Fitting an antibody Fv to a putative response regulator

A surface that mixes charged side chains, exposed backbone and small hydrophobic patches poses an awkward problem: a binder must cover the oily parts while replacing the water it strips from the polar ones. The target here, the putative response regulator rcp1 from Terriglobia, presented such a surface to an antibody Fv. All structures and binding changes were computed rather than measured, reflecting a model's assessment of each variant's interface.

Target sequence: MNASVICAARILVIEDNASDVFLLDRALKKQDFPFELVHLLSGGEALAFIRRQGAYADAENPSLILVDLNLSKYTGEDILREIRCASHLNGVPVCVWSSSRSRKDEALLKELGVTRFITKPSGLGQFMEIGRTIKDLFAGHGGG

Starting Fv: VH: QVQLVQSGAEVKKPGASVKVSCKASGYTFTRYAIHWVRQAPGQGLEYMGWINPNTGETNYAQKFQGRVTMTRDTSISTVYMEVRRLRSDDTAVYYCATGFPDDDVWGQGTLVTVSS VL: DIVMTQSPSSLSASVGDRVTITCRASQNIRNNLHWYQHEPGKAPKLLIYAASVLQGGVTSRFSGSGSGTDFTLTISTLQPEDFATYYCLQDYSGVETFGGGTKVDIK

Numbering is sequential along each chain, not by an antibody scheme. Binder residues are marked VH or VL, and all others belong to the target. Each step tested a mutation on the baseline, the best design up to that point.

Predicted binding after the first mutation, VH A33Y, was far weaker. This CDR-H1 alanine had rested against target K73, and their backbones shared a hydrogen bond. The variant could not be placed reliably on the target, which suggested that so close an approach left no room for an aromatic ring.

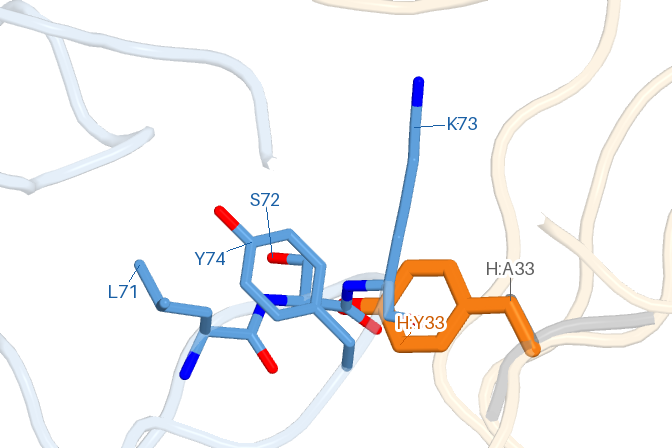
VH A33Y overlaid on the baseline pose, with the old side chain in gray, the new one in orange and target L71, S72, K73 and Y74 in blue. Throughout, dashed lines are the polar contacts of just the one model drawn; some don't hold up in repeat predictions, and the text doesn't count them.

Step 2 was VH N52Y, and the computed verdict was strongly destabilizing for binding. In CDR-H2, the asparagine had hydrogen-bonded to the backbone of target S72. No dependable complex emerged with tyrosine, whose hydroxyl probably reached too far to replace the short amide.

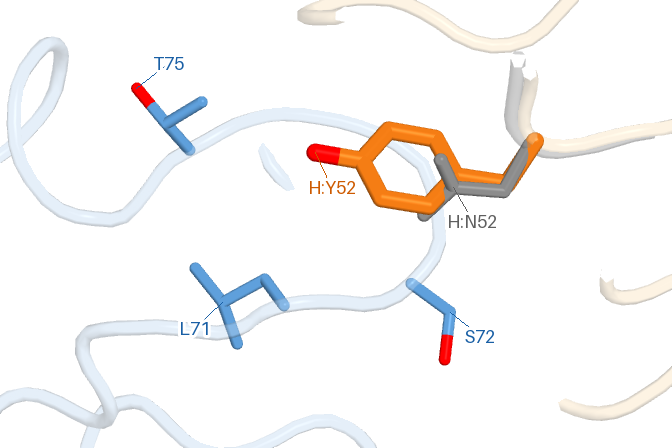
VH N52Y overlaid on the baseline pose beside target L71, S72 and T75.

Predicted affinity for the VL Y92F variant went down sharply. The CDR-L3 tyrosine had lain against target L41, and the variant's placement was uncertain. Phenylalanine keeps the ring and lacks only the hydroxyl, so that contact did not explain the loss.

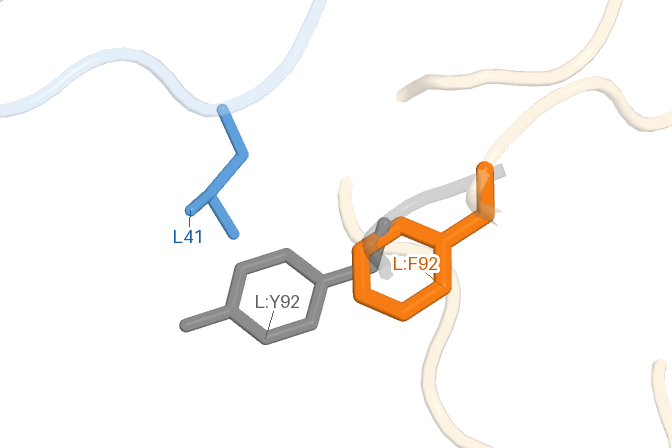
VL Y92F beside target L41.

Once VH R31L was made, the binder was expected to grip the target far more loosely than the baseline did. This CDR-H1 arginine had formed a salt bridge with target D78 while lying near the like charge of R81. Leucine removed both attraction and repulsion and gave no trustworthy pose, perhaps because an oily side chain suited these charged surroundings poorly.

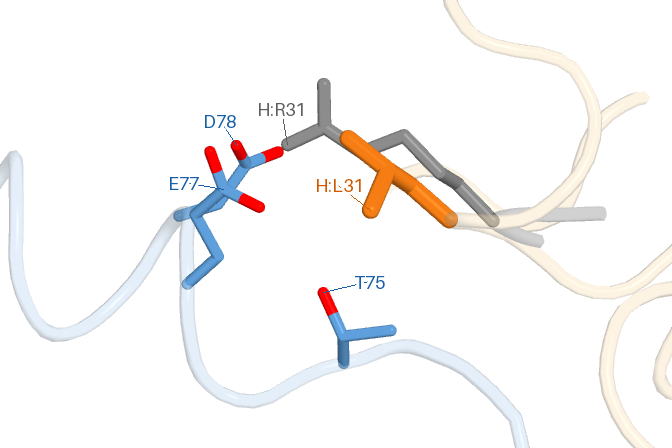
VH R31L with target T75, E77 and D78.

The short version for VL S93I was likely no change in modelled binding. The CDR-L3 serine had only grazed target D16 and L41. Isoleucine settled against L41, but neighboring VL G94 lost its backbone hydrogen bond to K73, so gain and loss may have cancelled. The starting design remained the baseline.

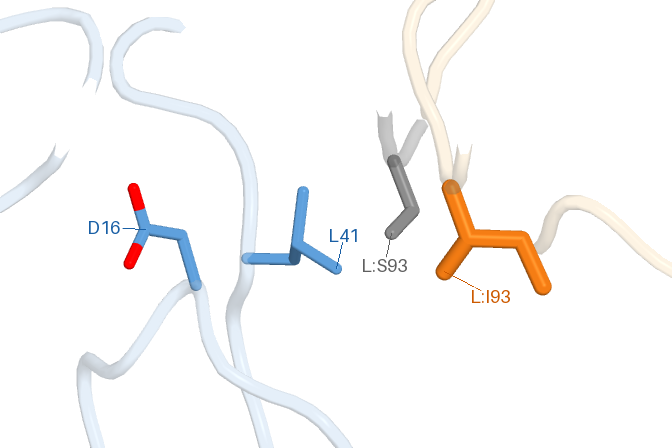
VL S93I with target D16 and L41.

Binding after VH R31P was predicted to be much weaker. The arginine's salt bridge to target D78 was gone, and no clear binding geometry remained. Like leucine, proline offers no polar side chain, and its ring may also have distorted the CDR-H1 backbone.

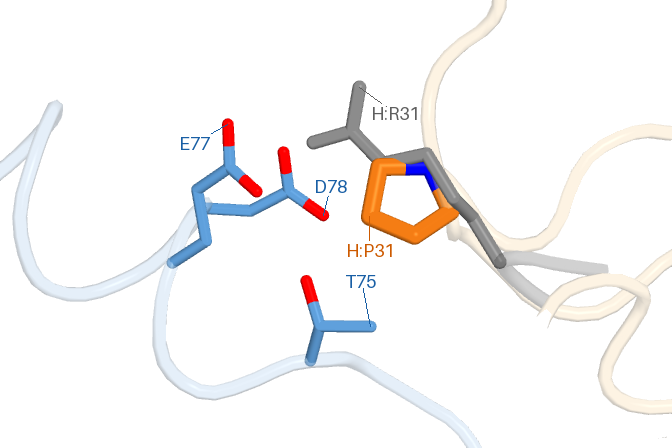
VH R31P with target T75, E77 and D78.

For step 7, VL E96K, the prediction was a large destabilization of binding. The CDR-L3 glutamate had made a salt bridge with target K73. The variant had no reliable pose, plausibly because the charge reversal set one lysine against another.

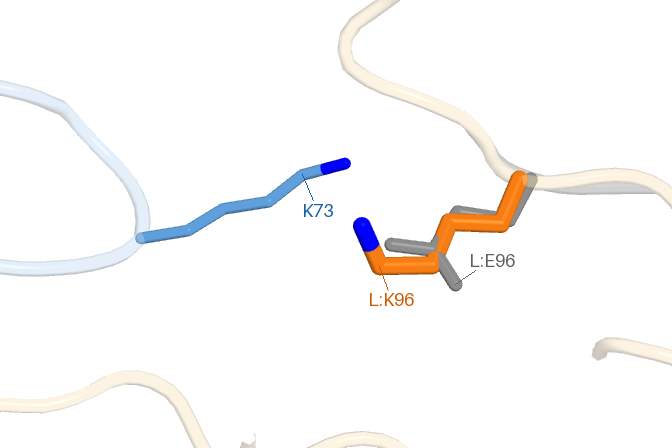
VL E96K overlaid on the baseline pose beside target K73.

Predicted affinity fell steeply with VL V53G. This CDR-L2 valine had leaned on target Q53, whereas the glycine variant could not be positioned with confidence. Removing the side chain probably cost that packing and may have made the loop more flexible.

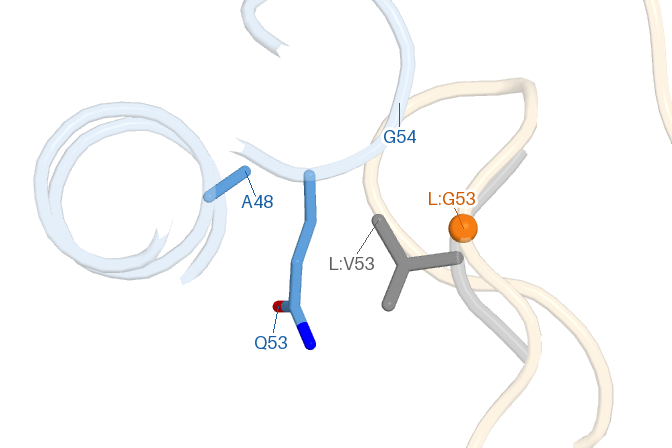
VL V53G overlaid on the baseline pose near target A48, Q53 and G54.

With VH R31H in place, the binder was expected to hold the target about as tightly as the baseline did. Histidine gave up the salt bridge to target D78 but nestled against T75, with a hydrogen bond between their backbones. Elsewhere, VL R30 gained a hydrogen bond to Y56. Set beside leucine and proline, this suggested that the salt bridge was replaceable if a polar residue supplied other contacts. The baseline kept its arginine.

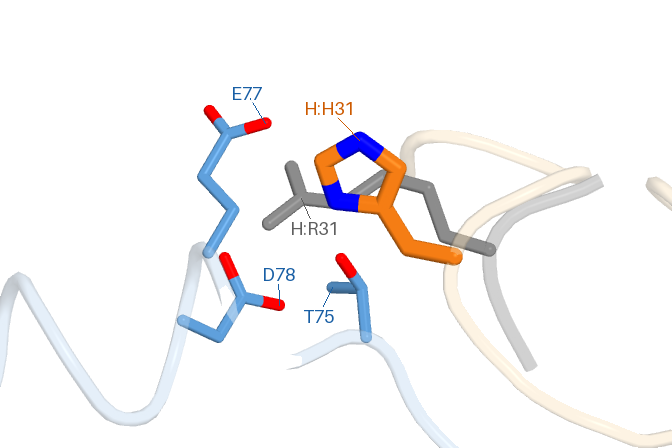
VH R31H with target T75, E77 and D78.

In short, VL S52N meant much worse predicted binding. The CDR-L2 serine had merely brushed target G54 and A55, yet the variant yielded no convincing complex. The larger amide may have crowded that loop, although such light contacts did not explain the size of the effect.

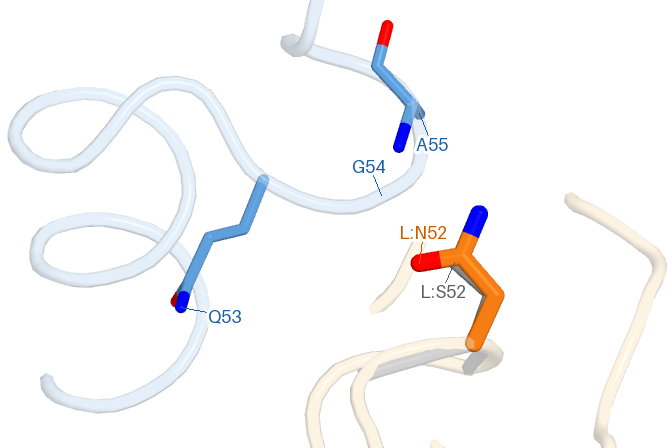
VL S52N overlaid on the baseline pose near target Q53, G54 and A55.

Modelled binding after VH P101Q was far weaker. This CDR-H3 proline had fitted against target G43, L47 and Y74, and without it the pose was uncertain. A compact, rigid ring probably matched that largely nonpolar patch better than a flexible, polar glutamine could.

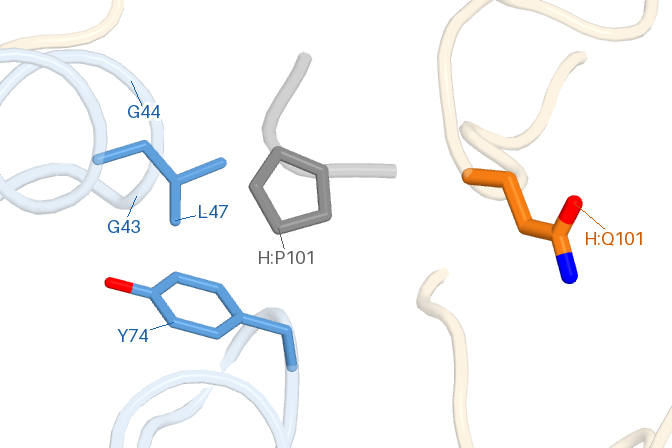
VH P101Q overlaid on the baseline pose with target G43, G44, L47 and Y74.

Step 12 introduced VL N32R, which was computed to be strongly destabilizing for binding. The CDR-L1 asparagine had hydrogen-bonded to target S42 and E45 while sitting snugly against the latter. Arginine complements glutamate in charge, but no credible pose resulted, so it was probably too long for this space.

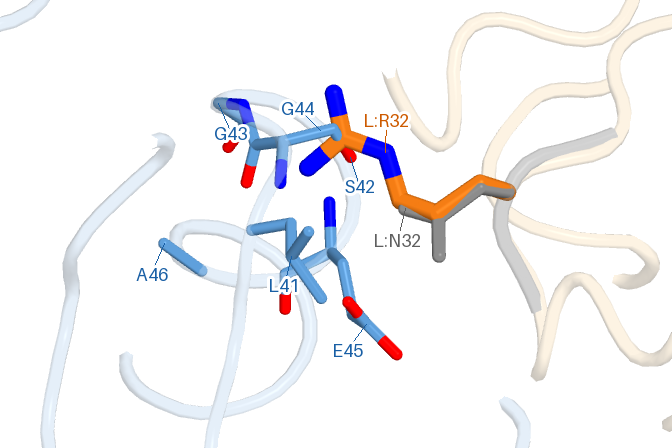
VL N32R overlaid on the baseline pose with target residues L41 through A46.

Predicted affinity for VL R30I dropped a long way. Also in CDR-L1, this arginine had made a salt bridge with target E45 and a hydrogen bond to the backbone of H39. An isoleucine side chain can do neither, which may be why the variant found no well-defined placement.

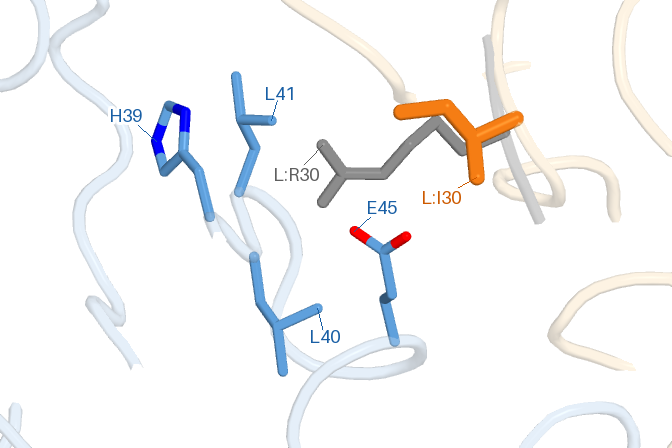
VL R30I overlaid on the baseline pose with target H39, L40, L41 and E45.

Once VL S93G was made, the expected grip was about the same as the baseline's. Serine's faint contact with target D16 and L41 gave way to a faint one with K73, and VL G94 again lost its backbone hydrogen bond to K73. Since glycine was tolerated without isoleucine's packing, neither that packing nor that bond appeared decisive. The mutation was not kept.

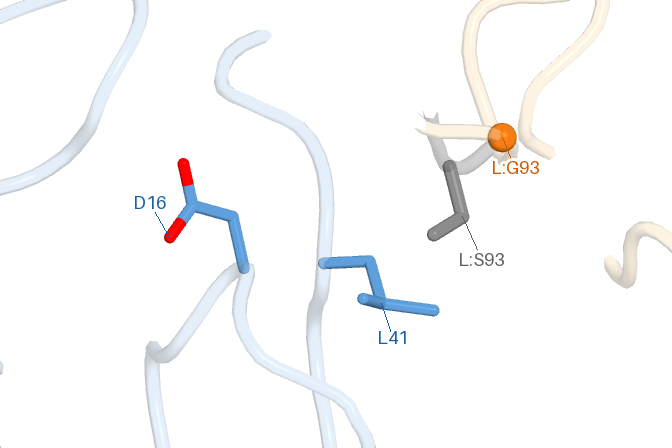
VL S93G with target D16 and L41.

The short version for VL G94S was better predicted binding. At this CDR-L3 position, serine made the same backbone hydrogen bond to target K73 as glycine had, so the contacts did not explain the gain. Serine allows fewer backbone conformations and may have steadied the loop. This variant became the baseline.

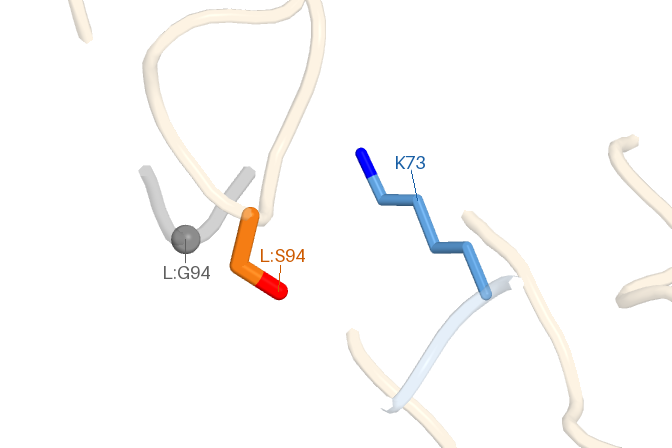
VL G94S beside target K73.

Binding after VH D103P, added on top of VL G94S, was predicted to be stronger. Neither aspartate nor proline at this CDR-H3 position touched the target consistently, but nearby contacts changed. VH F100 gained packing against target G43, while VH D102 lost its contact with L47 and its salt bridge to R51. Proline may have reshaped the loop to favor aromatic packing over the ion pair. The mutation joined the baseline.

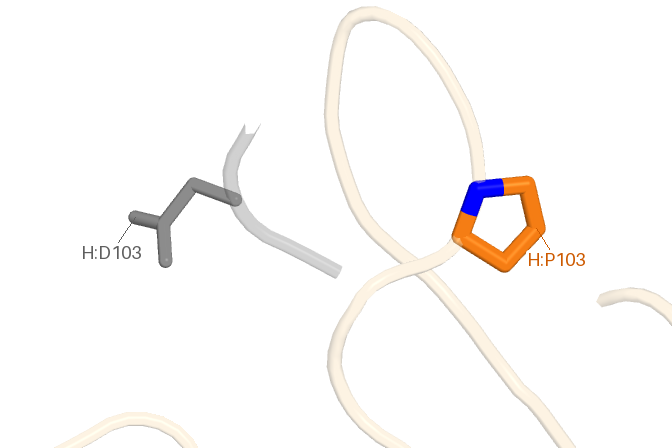
VH D103P, with the previous binder overlaid on the new pose and no target residue near enough to be drawn.

Step 17 was VH D102G, and the computed verdict was roughly neutral for binding. The aspartate no longer had a lasting contact with the target, and glycine made none either, so there was presumably little to lose. The baseline was unchanged.

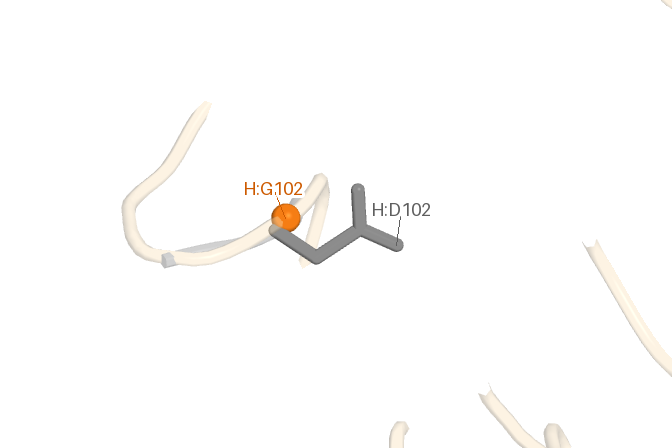
VH D102G, with no target residue near enough to be drawn.

The best design overall carried VL G94S and VH D103P. It was predicted to bind far better than the starting Fv, with a confidently modelled interface.

Final Fv: VH: QVQLVQSGAEVKKPGASVKVSCKASGYTFTRYAIHWVRQAPGQGLEYMGWINPNTGETNYAQKFQGRVTMTRDTSISTVYMEVRRLRSDDTAVYYCATGFPDPDVWGQGTLVTVSS VL: DIVMTQSPSSLSASVGDRVTITCRASQNIRNNLHWYQHEPGKAPKLLIYAASVLQGGVTSRFSGSGSGTDFTLTISTLQPEDFATYYCLQDYSSVETFGGGTKVDIK

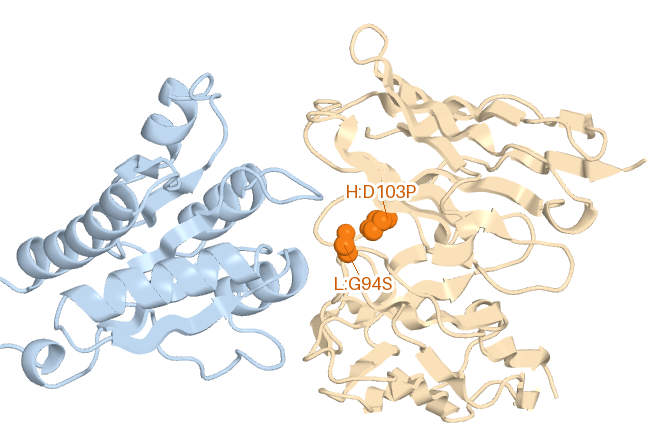
The whole final complex, with the target in pale blue, the binder in pale orange and the side chains that differ from the start as orange spheres.

Taken together, the predictions favored a binder that fitted closely around the target's S72 and K73 loop. That meant a small residue at VH A33, a short hydrogen-bonding side chain at VH N52 and a negative charge at VL E96, with the untested VH W50 adding aromatic packing. Near target T75 and D78, they favored arginine or histidine at VH 31, alongside the untested VH Y32, which hydrogen-bonded to D78. Target E45 was best served by a long, positive VL R30 and a compact, polar VL N32.

For packing, the predictions favored tyrosine at VL 92 against target L41, valine at VL 53 against Q53, and the rings of VH F100 and VH P101 over G43 and L47. In the final model, VH F100 also reached Y74, D78 and I79. The gains came from serine at VL 94 and proline at VH 103, which plausibly shaped the loops, while VL 93 and, after VH D103P, VH 102 tolerated the changes tried.

The predictions argued against added bulk at VH 33, VH 52, VL 32 and VL 52, nonpolar replacements for the interface arginines, and a positive charge facing K73. They also disfavored giving up the VH P101 ring, the VL V53 side chain or even the VL Y92 hydroxyl.